# A nanobody against an archaeal glutaredoxin

Our target is glutaredoxin from Candidatus Woesearchaeota.

Target sequence: MTLITLYTTKGCTKCPAAKKLCREVAEETGSGYEEVDLEEHMIEALQRQIASAPTIVINREVAFRSVVPTKQELMSKIKELSR

Starting nanobody: QVQLVETGGGSVQAGDSLTLSCAASERTSIFDILGWYRQVPGKEREPVAALSLSLIIINYADSVEGRFTISRDNAKNTMYLRMSSLKPEDTAVYYCAAYQWNINEGNTQYWGQGTQVTVSS

Folding the sequences together gives this model.
């Protein structure tokens, strides 16, 4: 089962779009979905080399940093990393 | 180009205190996150303390919480890590780091050269 984790910050202008996209894709793929506030969890994020938002992590791999991918790009990356 | 320079490392005994300094070549207010990392040979560099300047939030790794304090002095463009009740397992090279978020392709990351801290039992 795939888990999509979205790292956000409170001042992140791209994050609303990233949230909408990740929720849609999680629903369509049967994936889990969680959001993490980067600034409230800085040590955990920095340990994973995550220091910007939006950042999309699939299972344990950072897939997209500081971008909102297209739905096709995100679904394709999920398929790749679920193998 | 932003430069970060650590000072204050050295050899101390278990139970001692030591304060590390990280002088920046720019005002620290241009950064979004300031942090301290450490690295033990053969292991990945690990963050130990971080400060979000936009939210005024400080996080510490569990292994150092209650013993280490991150702070800064805006007038001197300097960040500090005050380490108290030092243990032999705190022996590492300590690095300061700064992150500046950009609108475009992500963030800019700056590192200091590192300073050795050695704690003897």
């Amino acid at each position: 089962m795939t888990l999509i984790t979205l790292y956000t910050t409170k001042g992140c202008t791209k994050c609303p779009a990233a949230k909408k996209l990740c929720r849609e894709v999680a629903e369509e793929t049967g994936s889990g979905y969680e959001e993490v506030d980067l600034e409230e969890h800085m040590i955990e994020a920095l340990q994973r080399q995550i220091a910007s938002a939006p950042t999309i992590v699939i299972n344990r791999e950072v897939a997209f940093r500081s971008v909102v991918p297209t739905k096709q790009e995100l679904m394709s990356k999920i398929k790749e990393l679920s193998r | 180009q932003v430069q970060l320079v650590e000072t204050g490392g050295g050899s101390v005994q278990a139970g001692d205190s030591l304060t590390l300094s990280c002088a920046a070549s720019e005002r620290t207010s241009i950064f979004d996150i300031l942090g301290w990392y450490r690295q033990v040979p053969g292991k990945e560099r690990e963050p130990v303390a971080a400060l979000s300047l936009s939210l005024i939030i400080i996080n510490y790794a569990d292994s150092v919480e209650g013993r280490f304090t991150i702070s800064r002095d805006n007038a001197k463009n300097t960040m500090y890590l005050r380490m108290s009740s030092l243990k032999p397992e705190d022996t590492a090279v300590y690095y300061c780091a700064a992150y500046q978020w950009n609108i475009n392709e992500g963030n800019t990351q700056y590192w200091g050269q590192g300073t050795q801290v050695t704690v003897s039992s």

Every structure and binding effect here is computed rather than measured.

## CDR3 and CDR2

We begin with the binder's glutamine 109 to leucine, numbering sequentially along each chain. This edit is predicted to weaken binding sharply. Gln109, in CDR3, has no lasting contact with the target, yet the mutant cannot be placed reliably. The contacts don't explain that, and the starting nanobody remains our working design.

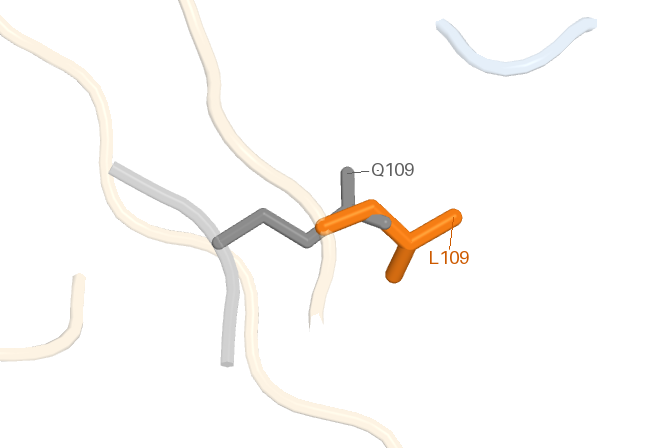
Glutamine 109 to leucine, with the old side chain gray and the new one orange; target residues, blue when present, are too distant to draw. Here and below, any dashes link polar atoms that lie close in one sampled model; a bond that most other predictions lack is treated as absent in the text.

With leucine 51 to valine and asparagine 59 to tryptophan, both in CDR2, predicted binding suffers badly. Leu51 only grazes the target's Met42, but Asn59 hydrogen-bonds to that methionine's backbone and rests against both it and target Ile43. The mutant has no dependable pose. Perhaps tryptophan is too bulky here, though we cannot separate the edits.

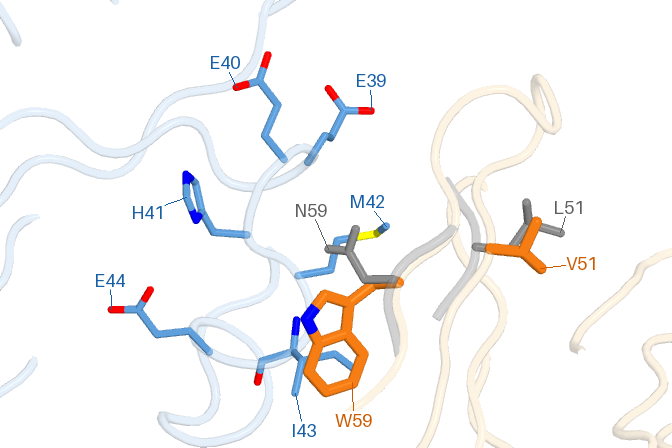
Leucine 51 to valine and asparagine 59 to tryptophan, laid onto the earlier pose beside target Met42 and Ile43.

## The middle of CDR3

As long as glutamate 105 to glycine is included, the binder is expected to outbind the working design. Glu105 has no steady partner. Gly105 brushes the target's Lys14 and Ser66, and the binder's Gly106 gains a backbone hydrogen bond to that serine. Glycine's small size and flexibility may let the loop settle closer. We carry this edit forward.

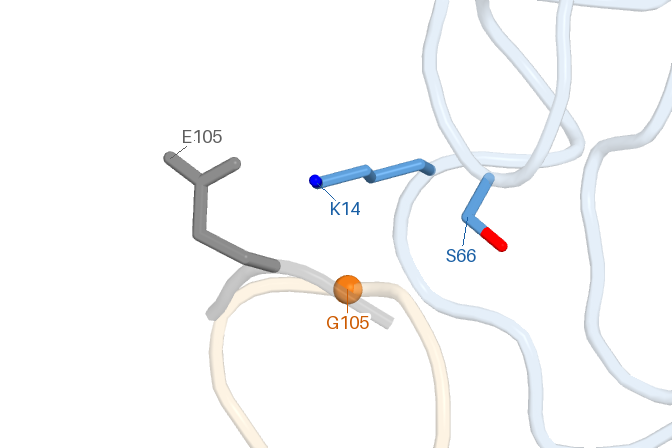
Glutamate 105 to glycine near target Lys14 and Ser66, with the old binder laid onto the new pose.

A note on asparagine 104 to aspartate with asparagine 107 to isoleucine: the pair greatly weakens predicted affinity. Position 104 keeps its backbone hydrogen bond to target Lys14, while position 107 holds target Ala51 but lets go of target Ser52. Some contacts form elsewhere, but the binder's Tyr99 loses its packing against Ala51, and its Trp101 loses a hydrogen bond there. That suggests the loop has shifted.

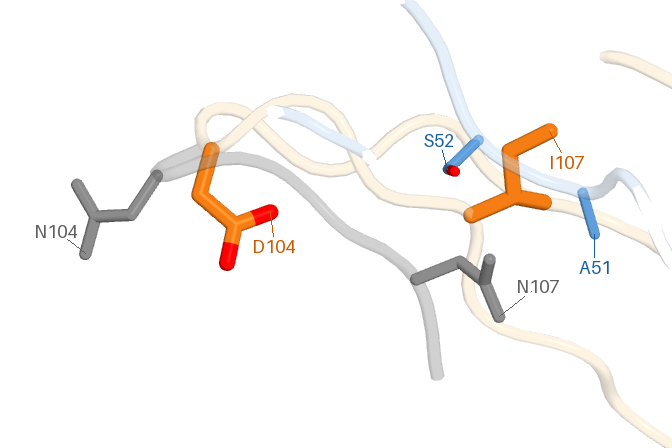
Asparagine 104 to aspartate and asparagine 107 to isoleucine, with target Ala51 and Ser52.

Changing asparagine 104 to histidine weakens modelled binding. The backbone bond to target Lys14 survives, but the one from binder Gly106 to target Ser66 goes. The larger ring may disturb the turn nearby.

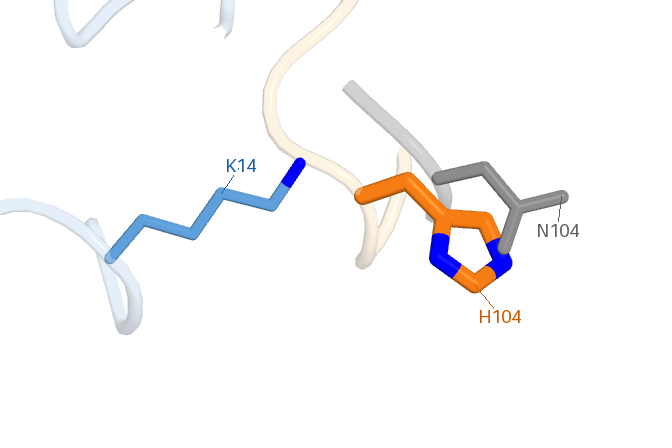
Asparagine 104 to histidine, beside target Lys14.

## Around the target's Met42

When we combine isoleucine 33 to lysine with asparagine 59 to aspartate, computed binding suffers heavily. Ile33, in CDR1, and Asn59 both lie against target Met42, and the mutant finds no convincing placement. The edits bring charges to a greasy side chain, and aspartate cannot donate asparagine's hydrogen bond. Either could be responsible.

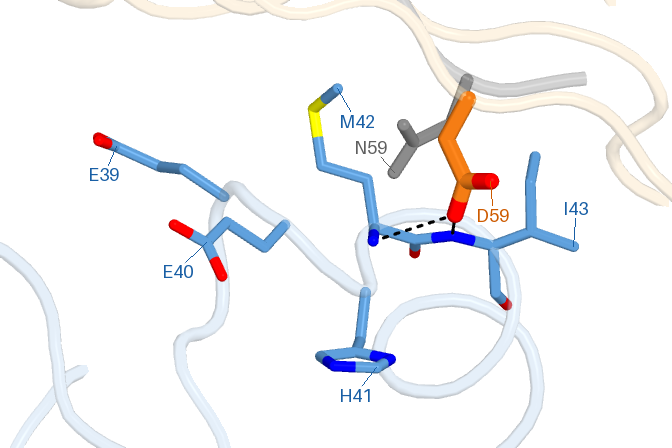
Asparagine 59 to aspartate, with target residues Glu39 through Ile43.

With asparagine 59 to glutamine and asparagine 104 to lysine included, the binder is predicted to underperform the working design. Gln59 hydrogen-bonds to the backbone of target Glu40, Met42 and Ile43, but no longer packs against Ile43. Meanwhile, CDR3 loses its backbone bonds to target Lys14 and Ser66. So extra hydrogen bonds in one place need not improve the whole.

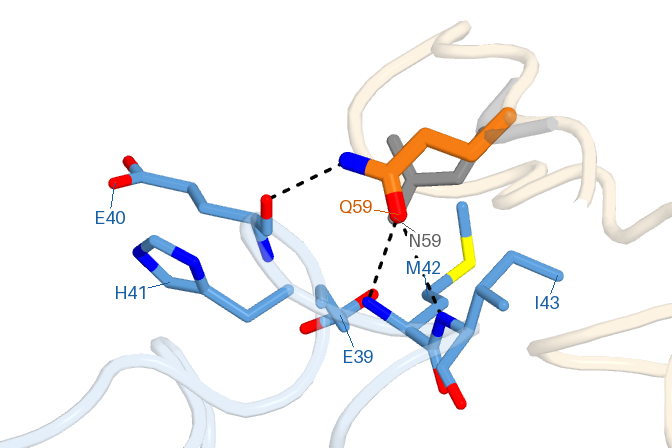
Asparagine 59 to glutamine, near target Glu40, Met42 and Ile43.

Now consider asparagine 59 to glycine, again with asparagine 104 to lysine: predicted affinity falls steeply. Glycine removes the amide that bonds to target Met42, and no trustworthy pose remains. This mutant differs from the previous one only at position 59, so the deeper loss points to the value of that side chain.

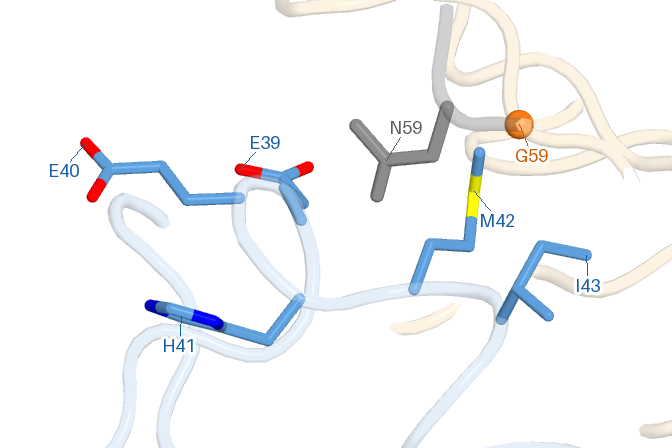
Asparagine 59 to glycine, with target residues Glu39 through Ile43.

The edit of alanine 50 to serine greatly weakens computed binding. Ala50, in CDR2, sets its methyl group against target Met42, and with serine the binder's placement becomes uncertain. A hydroxyl is a small addition, but burying one without a partner is costly, which may be what happens here.

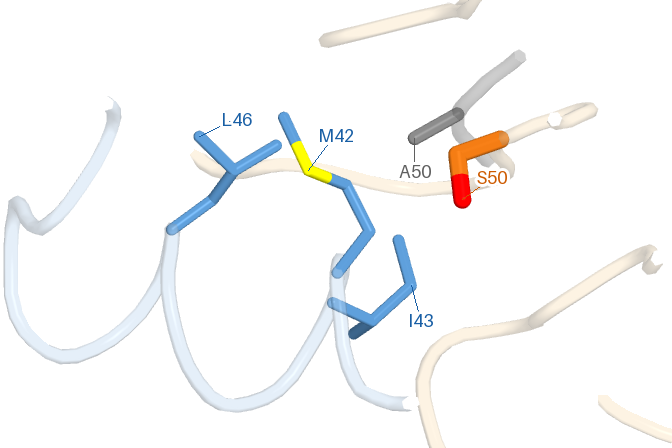
Alanine 50 to serine, facing target Met42, Ile43 and Leu46.

## CDR3 and the neighbouring surface

As for glycine 105 to aspartate, predicted binding suffers. Asp105 still skims target Ser66 but leaves target Lys14, and the binder's Asn104 loses its backbone bond to that lysine. This fits the idea that the turn prefers having no side chain here.

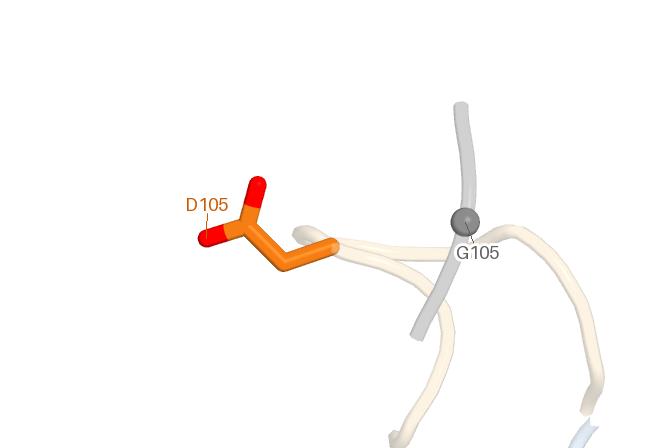
Glycine 105 to aspartate, with the old binder laid onto the new pose and no target residue near enough to draw.

Given tryptophan 101 to arginine, the binder is expected to fall far behind the working design. Trp101 lies against target Thr9, Glu39 and Ser52 and hydrogen-bonds to the backbone of target Ala51. Arg101 holds none of these, and the binder's framework Tyr37 parts from target Leu46. The site seems to favor a nonpolar surface over a flexible, charged chain.

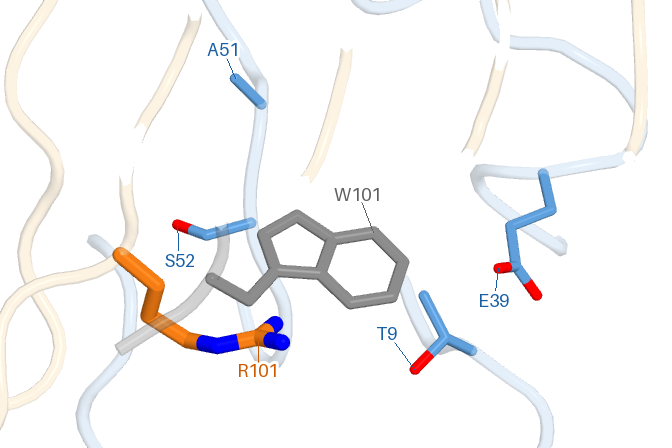
Tryptophan 101 to arginine, among target Thr9, Glu39, Ala51 and Ser52.

A word on the binder's serine 52 to alanine with asparagine 59 to leucine: modelled affinity drops sharply. These CDR2 residues hydrogen-bond to target Glu39 and the target Met42 backbone, respectively. Neither new side chain can do so, and no clear pose emerges. The missing bonds are a plausible cause, though we cannot apportion the loss.

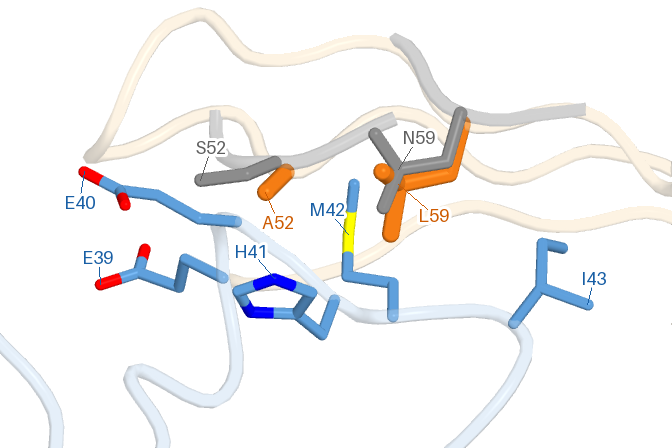
Serine 52 to alanine and asparagine 59 to leucine, laid onto the earlier pose near target Glu39 and Met42.

Changing glycine 105 to tyrosine weakens predicted binding. Tyr105 finds no lasting partner, the loop's backbone bonds to target Lys14 and Ser66 disappear, and binder Tyr37 leaves target Leu46. Glutamate, aspartate and tyrosine all trail glycine, which suggests that size or backbone freedom matters more than charge.

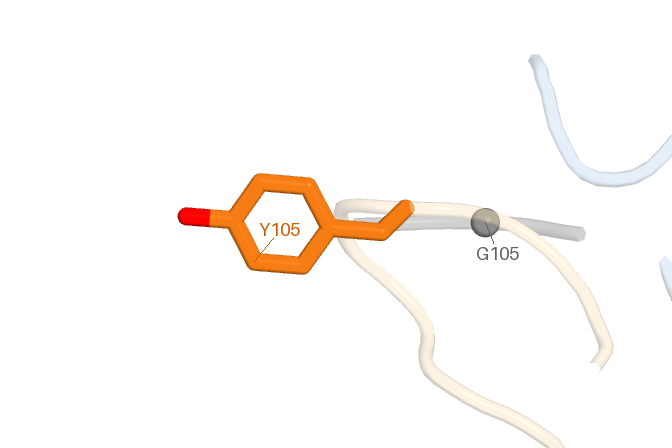
Glycine 105 to tyrosine, with the old binder laid onto the new pose and no target residue in drawing range.

On the matter of tryptophan 101 to isoleucine with threonine 108 to glutamate, computed binding improves. Of tryptophan's partners, Ile101 keeps only target Thr9, and position 108 has no steady contact before or after. The binder's Ile33 now reaches target Glu39, while the backbone bonds to target Lys14 and Ser66 are lost. These contacts don't readily explain the gain, and neither edit can claim it alone. Both join the working design.

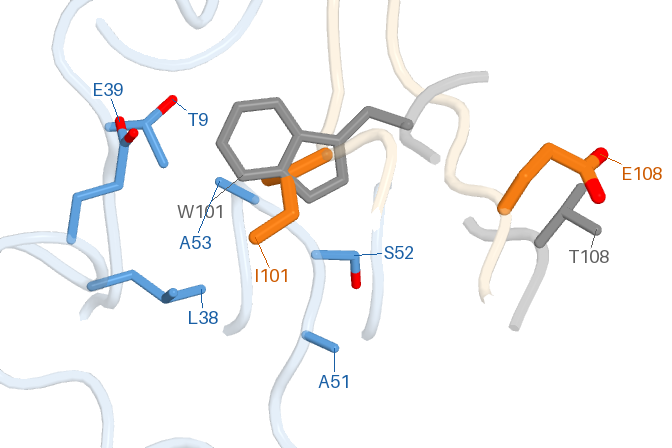
Tryptophan 101 to isoleucine and threonine 108 to glutamate, with target Thr9, Glu39 and Ala51.

Carrying asparagine 107 to phenylalanine and glutamine 109 to leucine, the binder is predicted to trail the working design by a wide margin. Position 107 trades target Ser52 for target Ala51, and position 109 still makes no stable contact. Binder Ile33 loses target Glu39, and binder Tyr37 loses target Leu46. Leu109 is damaging by itself in the starting design, so we cannot simply blame the ring.

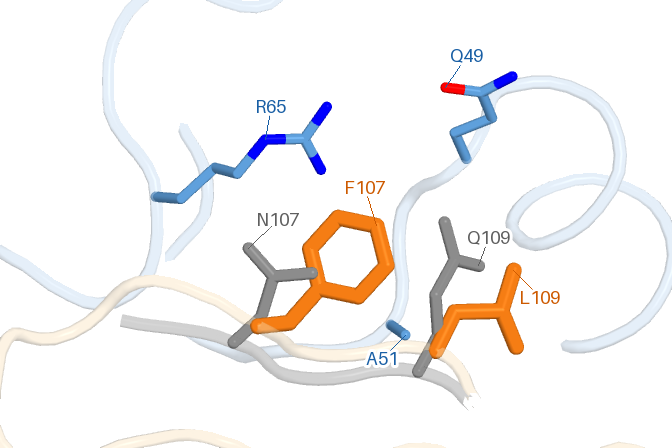
Asparagine 107 to phenylalanine and glutamine 109 to leucine, with target Gln49, Ala51 and Arg65 and the old binder laid onto the new pose.

## Around the target's Glu39

Take isoleucine 33 to phenylalanine: it greatly lowers predicted affinity. Ile33 touches target Glu39 and Met42, whereas Phe33 touches target Leu38, Met42 and Leu46. That looks like attractive hydrophobic packing, so the contacts alone don't account for the result. The ring may be too large for the surfaces to fit well.

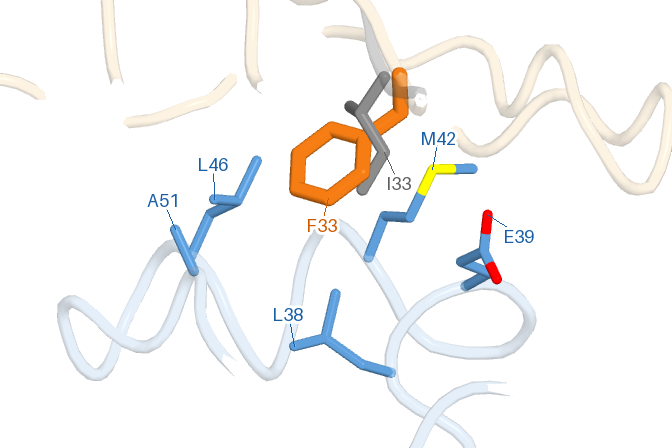
Isoleucine 33 to phenylalanine, among target Leu38, Glu39, Met42 and Leu46.

Changing asparagine 102 to arginine, in CDR3, improves modelled binding. Asn102 makes only glancing contact with target Thr9, Gly11, Cys12 and Ala53. Arg102 forms a salt bridge with target Glu39 and a hydrogen bond to the backbone of target Lys10, while binder Asn107 gains contact with target Ala51. Arginine's reach and positive charge probably suit this acidic spot. We keep the edit.

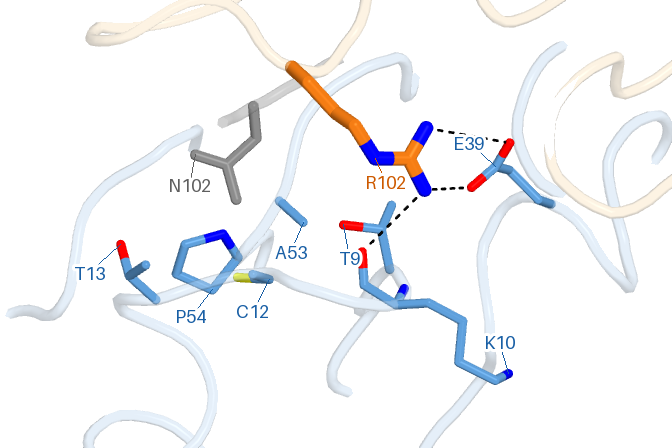
Asparagine 102 to arginine, with target Thr9, Lys10 and Glu39.

Turning to the binder's serine 52 to aspartate, predicted binding suffers severely. The serine hydrogen-bonds to target Glu39 and nestles against target Met42, while the mutant cannot be positioned with confidence. Aspartate puts a negative charge beside that glutamate, so repulsion is a likely reason.

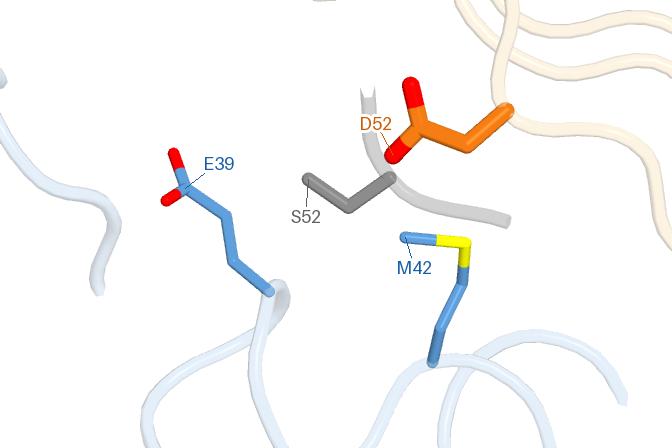
Serine 52 to aspartate, facing target Glu39 and Met42.

With serine 52 to asparagine and asparagine 107 to arginine, the binder is expected to fall well short of the working design. The original serine bonds to target Glu39, and Asn107 sits against target Ala51 and Ser52. The mutant has no reliable binding geometry. Both replacements are larger, and either might crowd its site.

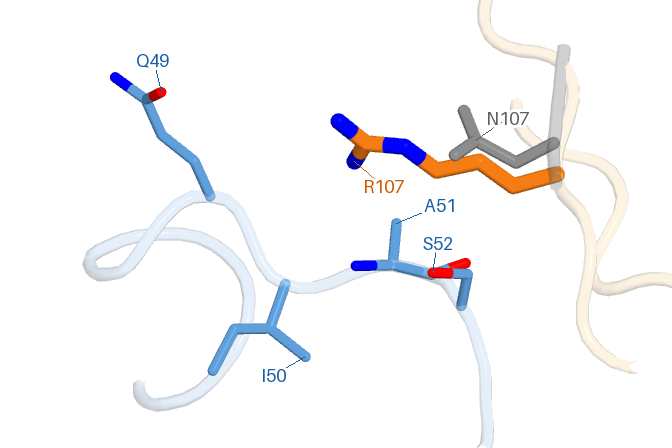
Asparagine 107 to arginine, near target Gln49, Ile50, Ala51 and Ser52.

## The whole interface

Our best design carries tryptophan 101 to isoleucine, asparagine 102 to arginine, glutamate 105 to glycine and threonine 108 to glutamate, all in CDR3. It is predicted to bind far better than the start.

Final sequence: QVQLVETGGGSVQAGDSLTLSCAASERTSIFDILGWYRQVPGKEREPVAALSLSLIIINYADSVEGRFTISRDNAKNTMYLRMSSLKPEDTAVYYCAAYQIRINGGNEQYWGQGTQVTVSS

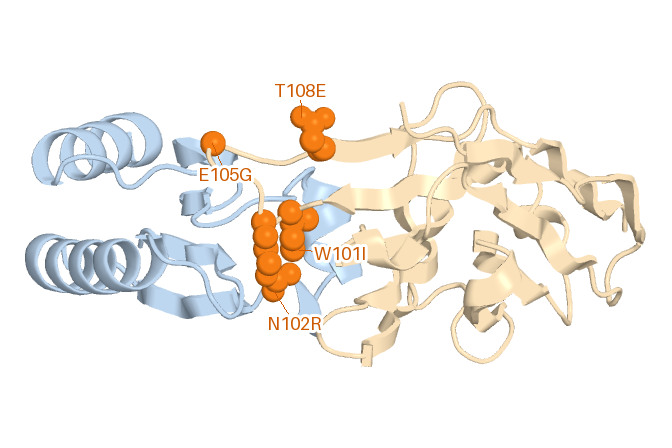
The final complex, with the target pale blue, the binder pale orange and side chains that differ from the start as orange spheres.

So what does this target want? The predictions favor a close, largely nonpolar fit over its helical Met42, Ile43 and Leu46, supplied by the binder's Ile33, Ala50 and Tyr99 and its framework Tyr37 and Pro47. Binder Asn59 adds an amide that bonds to the Met42 backbone, although its replacements all come paired with other edits.

Around target Glu39, they favor small hydroxyl groups at binder positions 52 and 54 and a long, positive side chain at 102. Elsewhere in CDR3, they favor glycine at 105, asparagine at 107 against target Ala51 and Ser52, and a hydrophobic residue at 101. In the final complex, Ile101 meets target Glu39 and Ala51, though its benefit is seen only together with Glu108.

The same predictions argue against giving the binder an acid at 52, a hydroxyl at 50, phenylalanine at 33, arginine at 101 or histidine at 104. They also disfavor leucine at 109, a reminder that a residue can matter without steadily touching the target.